# A minibinder against an archaeal ArsR family regulator

## The starting design and its binding site

The starting design was a 94-residue minibinder that laid a set of β-strands across a mostly helical surface of its target, an ArsR family transcriptional regulator from Archaea.

Target sequence: MKNEVKILKALADETRIKIIQCLLEGEKCACSIVPNVNRAQPTVSQHLRILEEAGVLESRRVGTNIWYKIKSKKAKQIMEILDITKIKSKTKC

Starting binder: QEREIKESLSKKIIDVLSEFKGYTYEEDGDVKFFQKGKDDWFSAWFFGNILFFDDGEYPANFYFENEDYEFDEEIAYKASEEALEVIKKSVAAR

Folding the sequences together gives this model.
Amino acid sequence: MKNEVKILKALADETRIKIIQCLLEGEKCACSIVPNVNRAQPTVSQHLRILEEAGVLESRRVGTNIWYKIKSKKAKQIMEILDITKIKSKTKC
Amino acid sequence: QEREIKESLSKKIIDVLSEFKGYTYEEDGDVKFFQKGKDDWFSAWFFGNILFFDDGEYPANFYFENEDYEFDEEIAYKASEEALEVIKKSVAAR
Repeated sequence: MKNEVKILKALADETRIKIIQCLLEGEKCACSIVPNVNRAQPTVSQHLRILEEAGVLESRRVGTNIWYKIKSKKAKQIMEILDITKIKSKTKC
Repeated sequence: QEREIKESLSKKIIDVLSEFKGYTYEEDGDVKFFQKGKDDWFSAWFFGNILFFDDGEYPANFYFENEDYEFDEEIAYKASEEALEVIKKSVAAR
């Protein structure tokens, strides 16, 4: 499966779009993402694995937390084309 | 056919997970869970040619594709055996 198809399939999900919207304003930890997508933490974690595997996100460990940021410029551009705008984080780690 | 292989493995995985009573099936898009309590769950589902597994302790990916991201039957059968072994061990440990 081509890399572009993986990106498109990764974006084709309501929960994953919400995760990306949280990250449009910048890098965040999972603790900041979970409250903004109205899903249980295990569910959010599995969606983050999809987004990372597809190359949409990347992660790094900072202390005991894992921080995520948008890696794919193509994914960012698709959000812009579709007028999908950022969501402000309600919680900081 | 790759679809048939993935469907057969998915059924085998569901059969293994269903042997434990008290688990309910939940899903959110591609993500599929078998859950009994807040911290007692398994997740196993396909995204493309990758099987994602997570038992709450050790997430694992099993790749059914070659280095060129193409489905490969020989790789898929081997990955299926490895995945079932990991899943059965995780279930047995509970």

All structures and outcomes here were computed from models of the interface, not measured.

At one end of the site, binder Asp28 formed a salt bridge with target Arg39, while binder Phe33 and Trp41 rested against target Pro42. In the middle, binder Trp45, Phe47 and Phe52 gathered around target Ile50, bordered by polar contacts to target Gln46, Arg49 and Glu53. At the other end, binder Glu65 paired with target Lys6. Each round of substitutions was made on the running best and compared with it.

## Around target Pro42

In round 1, Trp41→Tyr, Tyr63→Met and Glu70→Asp together greatly reduced predicted binding. Beforehand, binder Trp41 had covered target Pro42, binder Tyr63 had hydrogen-bonded to target Glu53, and binder Glu70 had only grazed target Met1. The variant could not be placed reliably on the target, and this round alone could not apportion the blame.

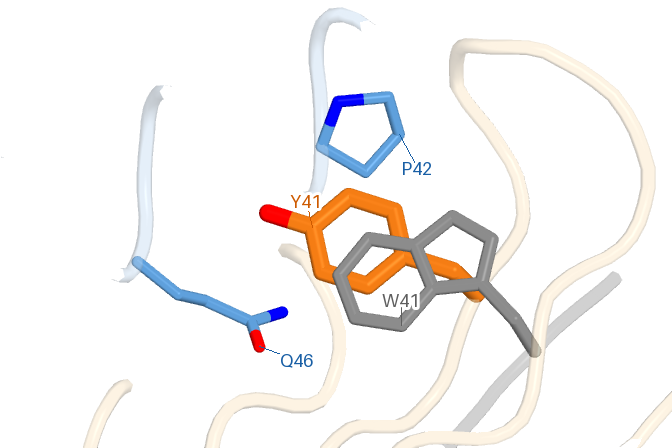
Trp41→Tyr, with the old side chain in gray, the new one in orange, and target Pro42 and Gln46 in blue. The close-ups each come from a single predicted structure, whose polar contacts are dashed; only those that persist from model to model count as bonds in the text.

Round 2 combined Phe33→His, Asp54→Gln and Glu65→Tyr, and predicted affinity decreased sharply. The substitutions replaced a hydrophobic ring beside target Pro42 and removed the binder charges paired with target Arg49 and Lys6. Any of these losses could have mattered, and no dependable bound arrangement emerged to distinguish them.

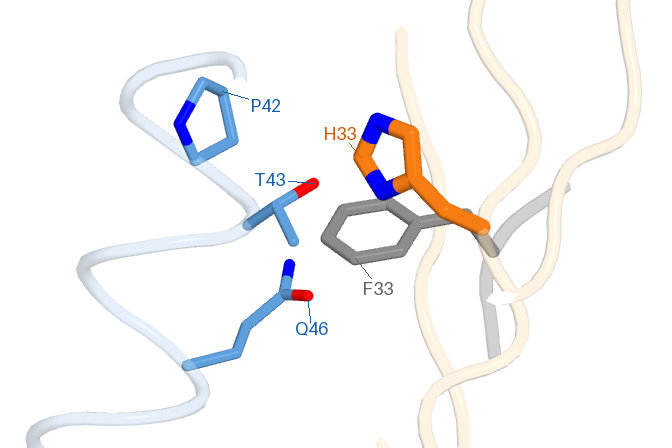
Phe33→His beside target Pro42, Thr43 and Gln46.

Phe33→Arg, in round 3, left predicted binding essentially unchanged. From the binder's second strand, phenylalanine had lain against target Pro42, Thr43 and Gln46. Arginine kept the proline contact and hydrogen-bonded to the threonine, perhaps offsetting the loss of the ring. It was not retained.

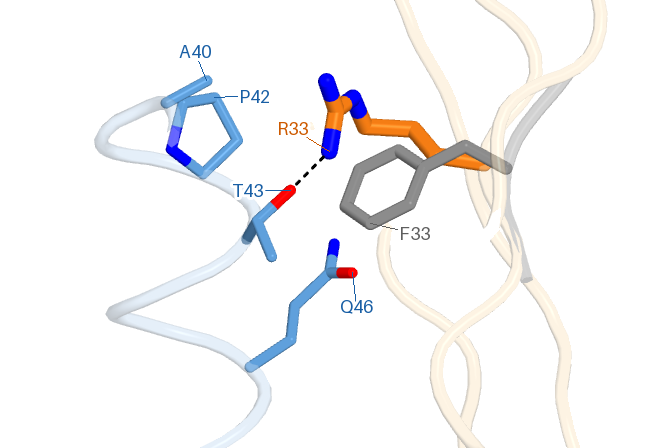
Phe33→Arg with target Ala40, Pro42, Thr43 and Gln46.

Round 4 made Trp41→Tyr alone, which was predicted to diminish binding severely. The contact between this third-strand tryptophan and target Pro42 gave way to a model with no convincing docking. Proline stacks well on aromatic faces, and the broad indole may have supplied coverage that tyrosine could not. This substitution was therefore enough to produce a loss like that of round 1.

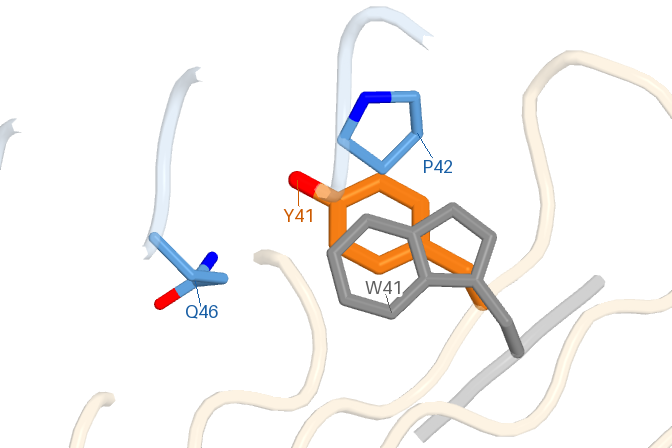
Trp41→Tyr next to target Pro42 and Gln46.

The round 5 variant, carrying Asp28→Ser, Phe33→Lys and Glu70→Ile, underperformed by a wide margin in silico. On the first strand, binder Asp28 had hydrogen-bonded to target Thr15 and His47 besides pairing with target Arg39. Serine could not form that salt bridge, but with the binder's placement uncertain and two other residues changed, the cause remained open.

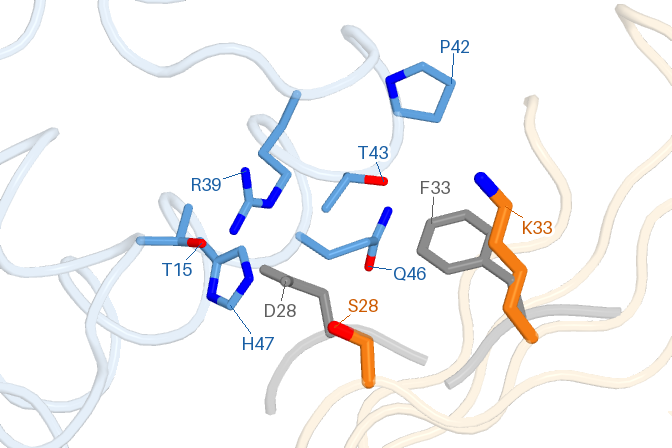
Asp28→Ser and Phe33→Lys, laid onto the earlier design's pose, near target Thr15, Arg39, Pro42 and His47.

With Phe33→Tyr in round 6, predicted affinity increased, and the variant became the running best. The ring now met target Ala40 and Pro42, leaving target Thr43 and Gln46. Binder Val31 gained contact with target Thr43, and binder Trp41 with target Ser45. Binder Asp28 exchanged its hydrogen bonds to target Thr15 and His47 for one to Thr43, and escaped the nearby negative charge of target Asp13. A ring with a polar tip may have suited this edge of the site, allowing a more favorable seating.

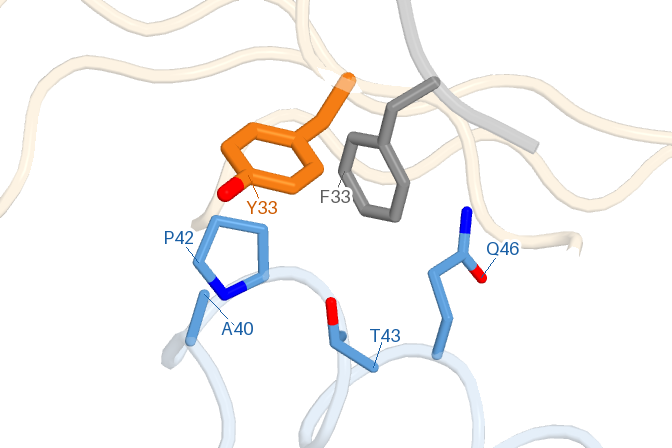
Phe33→Tyr among target Ala40, Pro42, Thr43 and Gln46.

## The target's N-terminal lysines and central helix

Round 7 introduced Gly48→Asp, and predicted binding stayed about the same. This binder loop glycine had no lasting target contact, whereas aspartate formed salt bridges with target Lys6 and Lys9. Exposed charge pairs often barely repay the cost of shedding water, which may explain the result. The running best kept glycine.

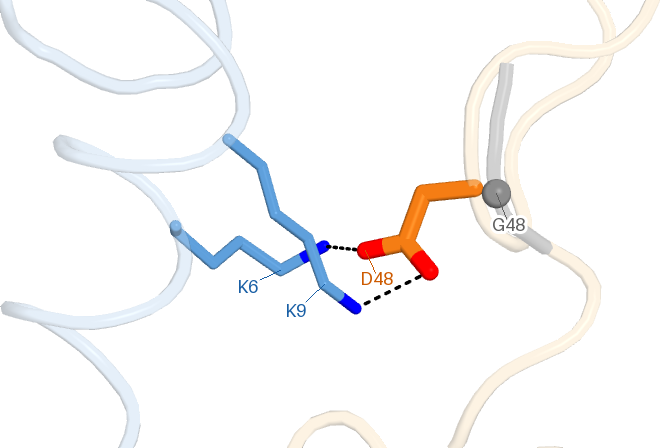
Gly48→Asp with target Lys6 and Lys9.

Pro59→Tyr, in round 8, was predicted to destabilize the complex substantially. Both residues leaned on target Arg49 from a binder loop, and binder Asp54 even gained a salt bridge to that arginine. The contacts did not explain the loss, although proline's rigidity may have helped shape the loop.

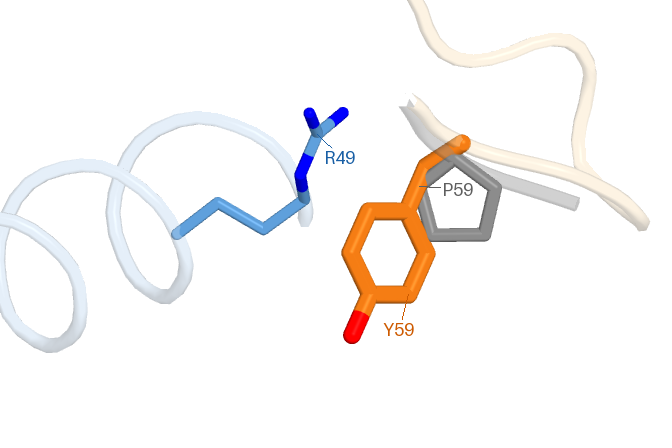
Pro59→Tyr beside target Arg49.

In round 9, Ser43→Leu caused a large decrease in predicted affinity. On the third strand, serine had nestled against target Gln46 and made hydrogen bonds to it, including one involving backbone. Leucine, bulkier and lacking a hydroxyl, yielded no trustworthy complex, suggesting a tight, polar space.

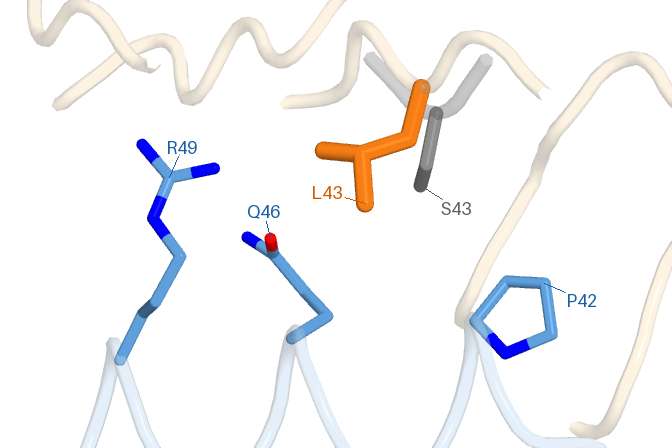
Ser43→Leu near target Pro42, Gln46 and Arg49.

Predicted binding was effectively unchanged by Asp68→Ala in round 10, and the substitution was not carried forward. This binder loop position gave up a salt bridge with target Lys2 and made a backbone hydrogen bond to it. The peripheral charge pair thus appeared dispensable.

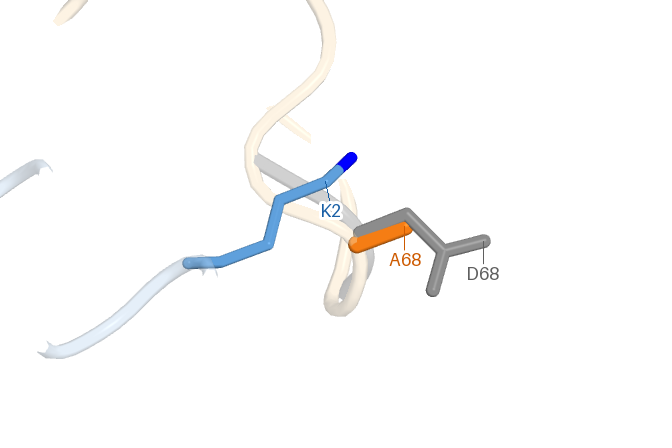
Asp68→Ala with target Lys2.

## The third strand over target Gln46 and Ile50

Round 11 tested Phe47→Ala, which strongly reduced predicted binding. In the running best, the ring had spanned target Lys9, Arg16 and Ile50, while with alanine the binder found no well-defined position. A methyl group probably could not fill the space between the isoleucine and the hydrocarbon stems of the two basic residues.

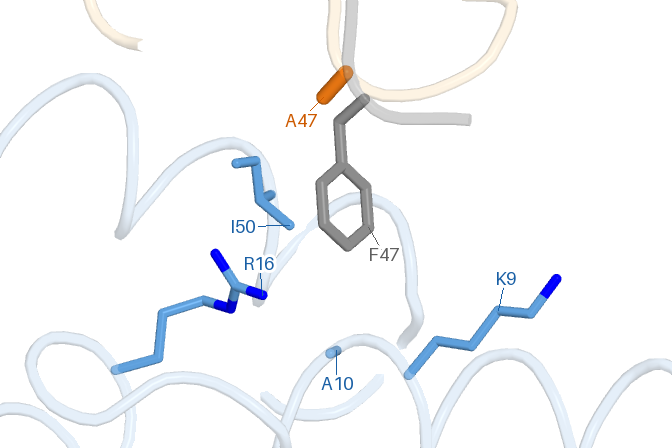
Phe47→Ala amid target Lys9, Ala10, Arg16 and Ile50.

Ser43→Asn underperformed in silico in round 12. Although polar, asparagine did not reproduce serine's hydrogen bonds and merely brushed target Pro42 and Gln46. Binder Trp45 lost contact with target Ile50, and binder Phe52 lost its backbone hydrogen bond to target Gln46. New polar contacts from binder Asp28 and Asp54 apparently did not compensate.

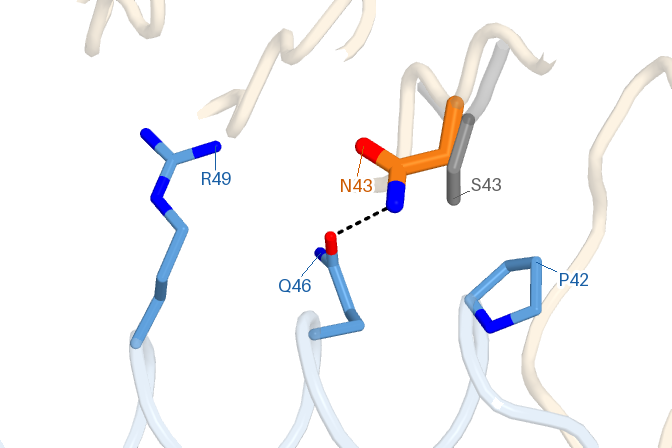
Ser43→Asn with target Pro42, Gln46 and Arg49.

Round 13, Ser43→Glu, was predicted to diminish binding greatly. In place of serine's close fit with target Gln46, there was no credible bound model. Hydrophobic, neutral polar and charged replacements had all fared worse, and all were larger than serine, so limited room was the simplest inference.

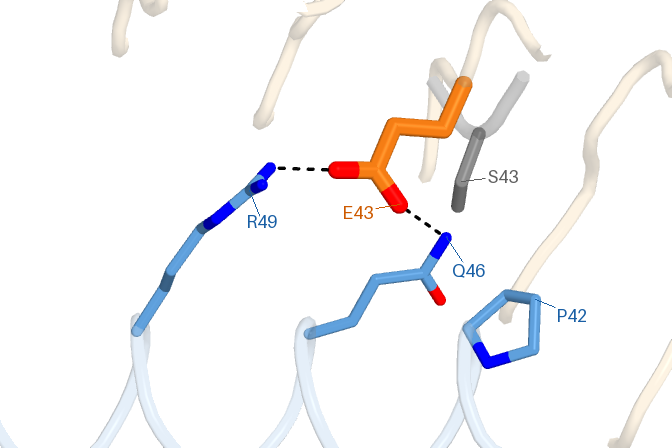
Ser43→Glu alongside target Pro42, Gln46 and Arg49.

Trp45→Ile, in round 14, was predicted to boost binding greatly and joined Tyr33 in the running best. Tryptophan had touched target Gln46 and Ile50, while isoleucine touched only the glutamine. Binder Asp54 also came against that glutamine, and binder Ala60 and Tyr69 lost hydrogen bonds to the target. These contacts did not readily explain so large a gain. A compact, β-branched residue may have suited the strand and let it settle against the helix more easily.

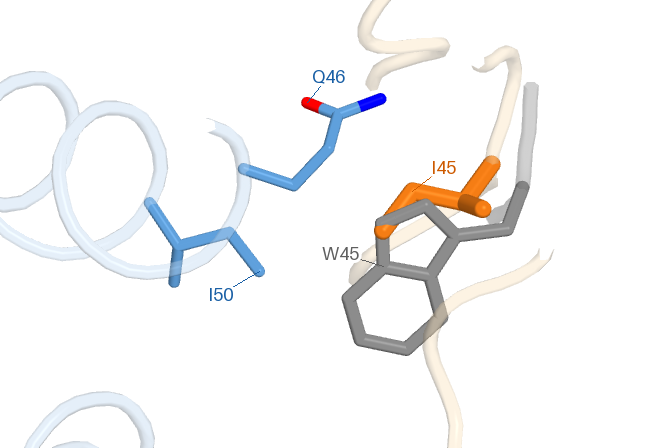
Trp45→Ile with target Gln46 and Ile50.

## The sheet and its flanking loops

Round 15 brought together Phe20→Ala, Ala44→Phe and Gly48→Asp. Predicted binding improved, and all three entered the running best. Binder position 20, in a loop, had no persistent target contact before or after, and position 44 still only skimmed target Gln46. Binder Asp48 paired with target Lys6 and Lys9, and binder Ile45 now reached target Ile50, although binder Val31 and Asp54 lost some packing. No single substitution could be credited, particularly as Gly48→Asp alone had been neutral in an earlier background.

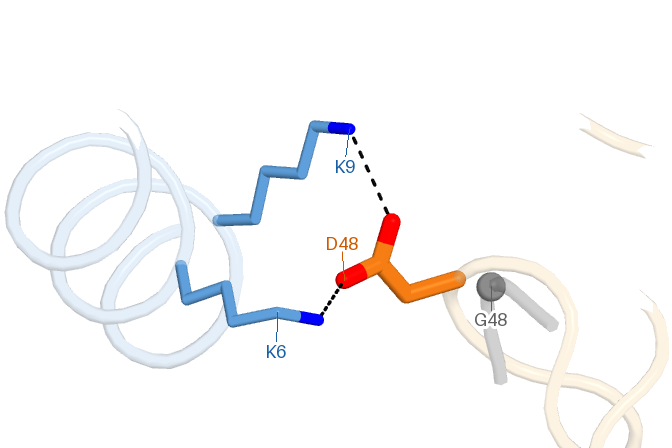
Gly48→Asp beside target Lys6 and Lys9.

In round 16, Val31→Lys decreased predicted affinity steeply and was not kept. From the second strand, valine had sat against target Thr43 and Gln46. Lysine preserved those contacts and added target His47, but brought its positive charge close to target Arg16. Binder Ser43 lost its hydrogen bonds to target Gln46, and binder Ile45 parted from target Ile50. Repulsion and added length plausibly disturbed the center of the interface.

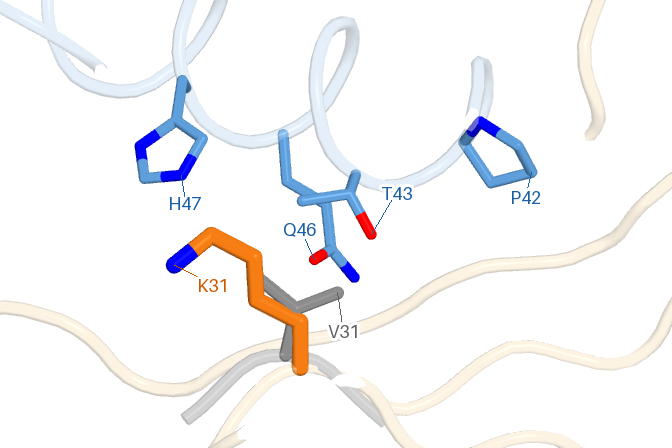
Val31→Lys near target Pro42, Thr43, Gln46 and His47.

## The interface as a whole

The best design overall came from round 15 and far outperformed the start in silico. It carried Phe20→Ala, Phe33→Tyr, Ala44→Phe, Trp45→Ile and Gly48→Asp, and its interface was modelled with confidence.

Final binder: QEREIKESLSKKIIDVLSEAKGYTYEEDGDVKYFQKGKDDWFSFIFFDNILFFDDGEYPANFYFENEDYEFDEEIAYKASEEALEVIKKSVAAR

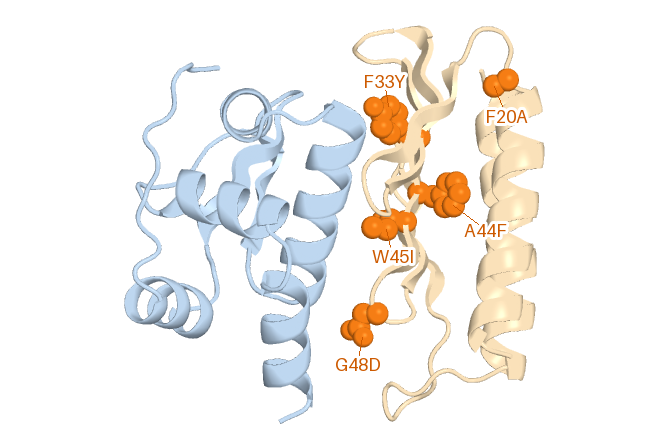
The whole final complex, with the target in pale blue, the binder in pale orange, and side chains that differ from the start as orange spheres.

The predictions favored a binder with compact side chains over target Gln46 and aromatic rings on either side. In the center, that meant a small hydrogen-bonding serine at binder position 43, isoleucine rather than tryptophan at 45, and valine rather than lysine at 31. On the flanks, it meant binder Tyr33 and Trp41 against target Pro42, and binder Phe47 reaching between target Ile50, Lys9 and Arg16. Proline was preferred to tyrosine at binder position 59, beside target Arg49.

Salt bridges from binder positions 48 and 68 to the target's N-terminal lysines made little computed difference when changed alone. The predictions argued against enlarging binder residue 43, shrinking the aromatic side chains at 41 or 47, and placing a long, positively charged side chain near target Arg16.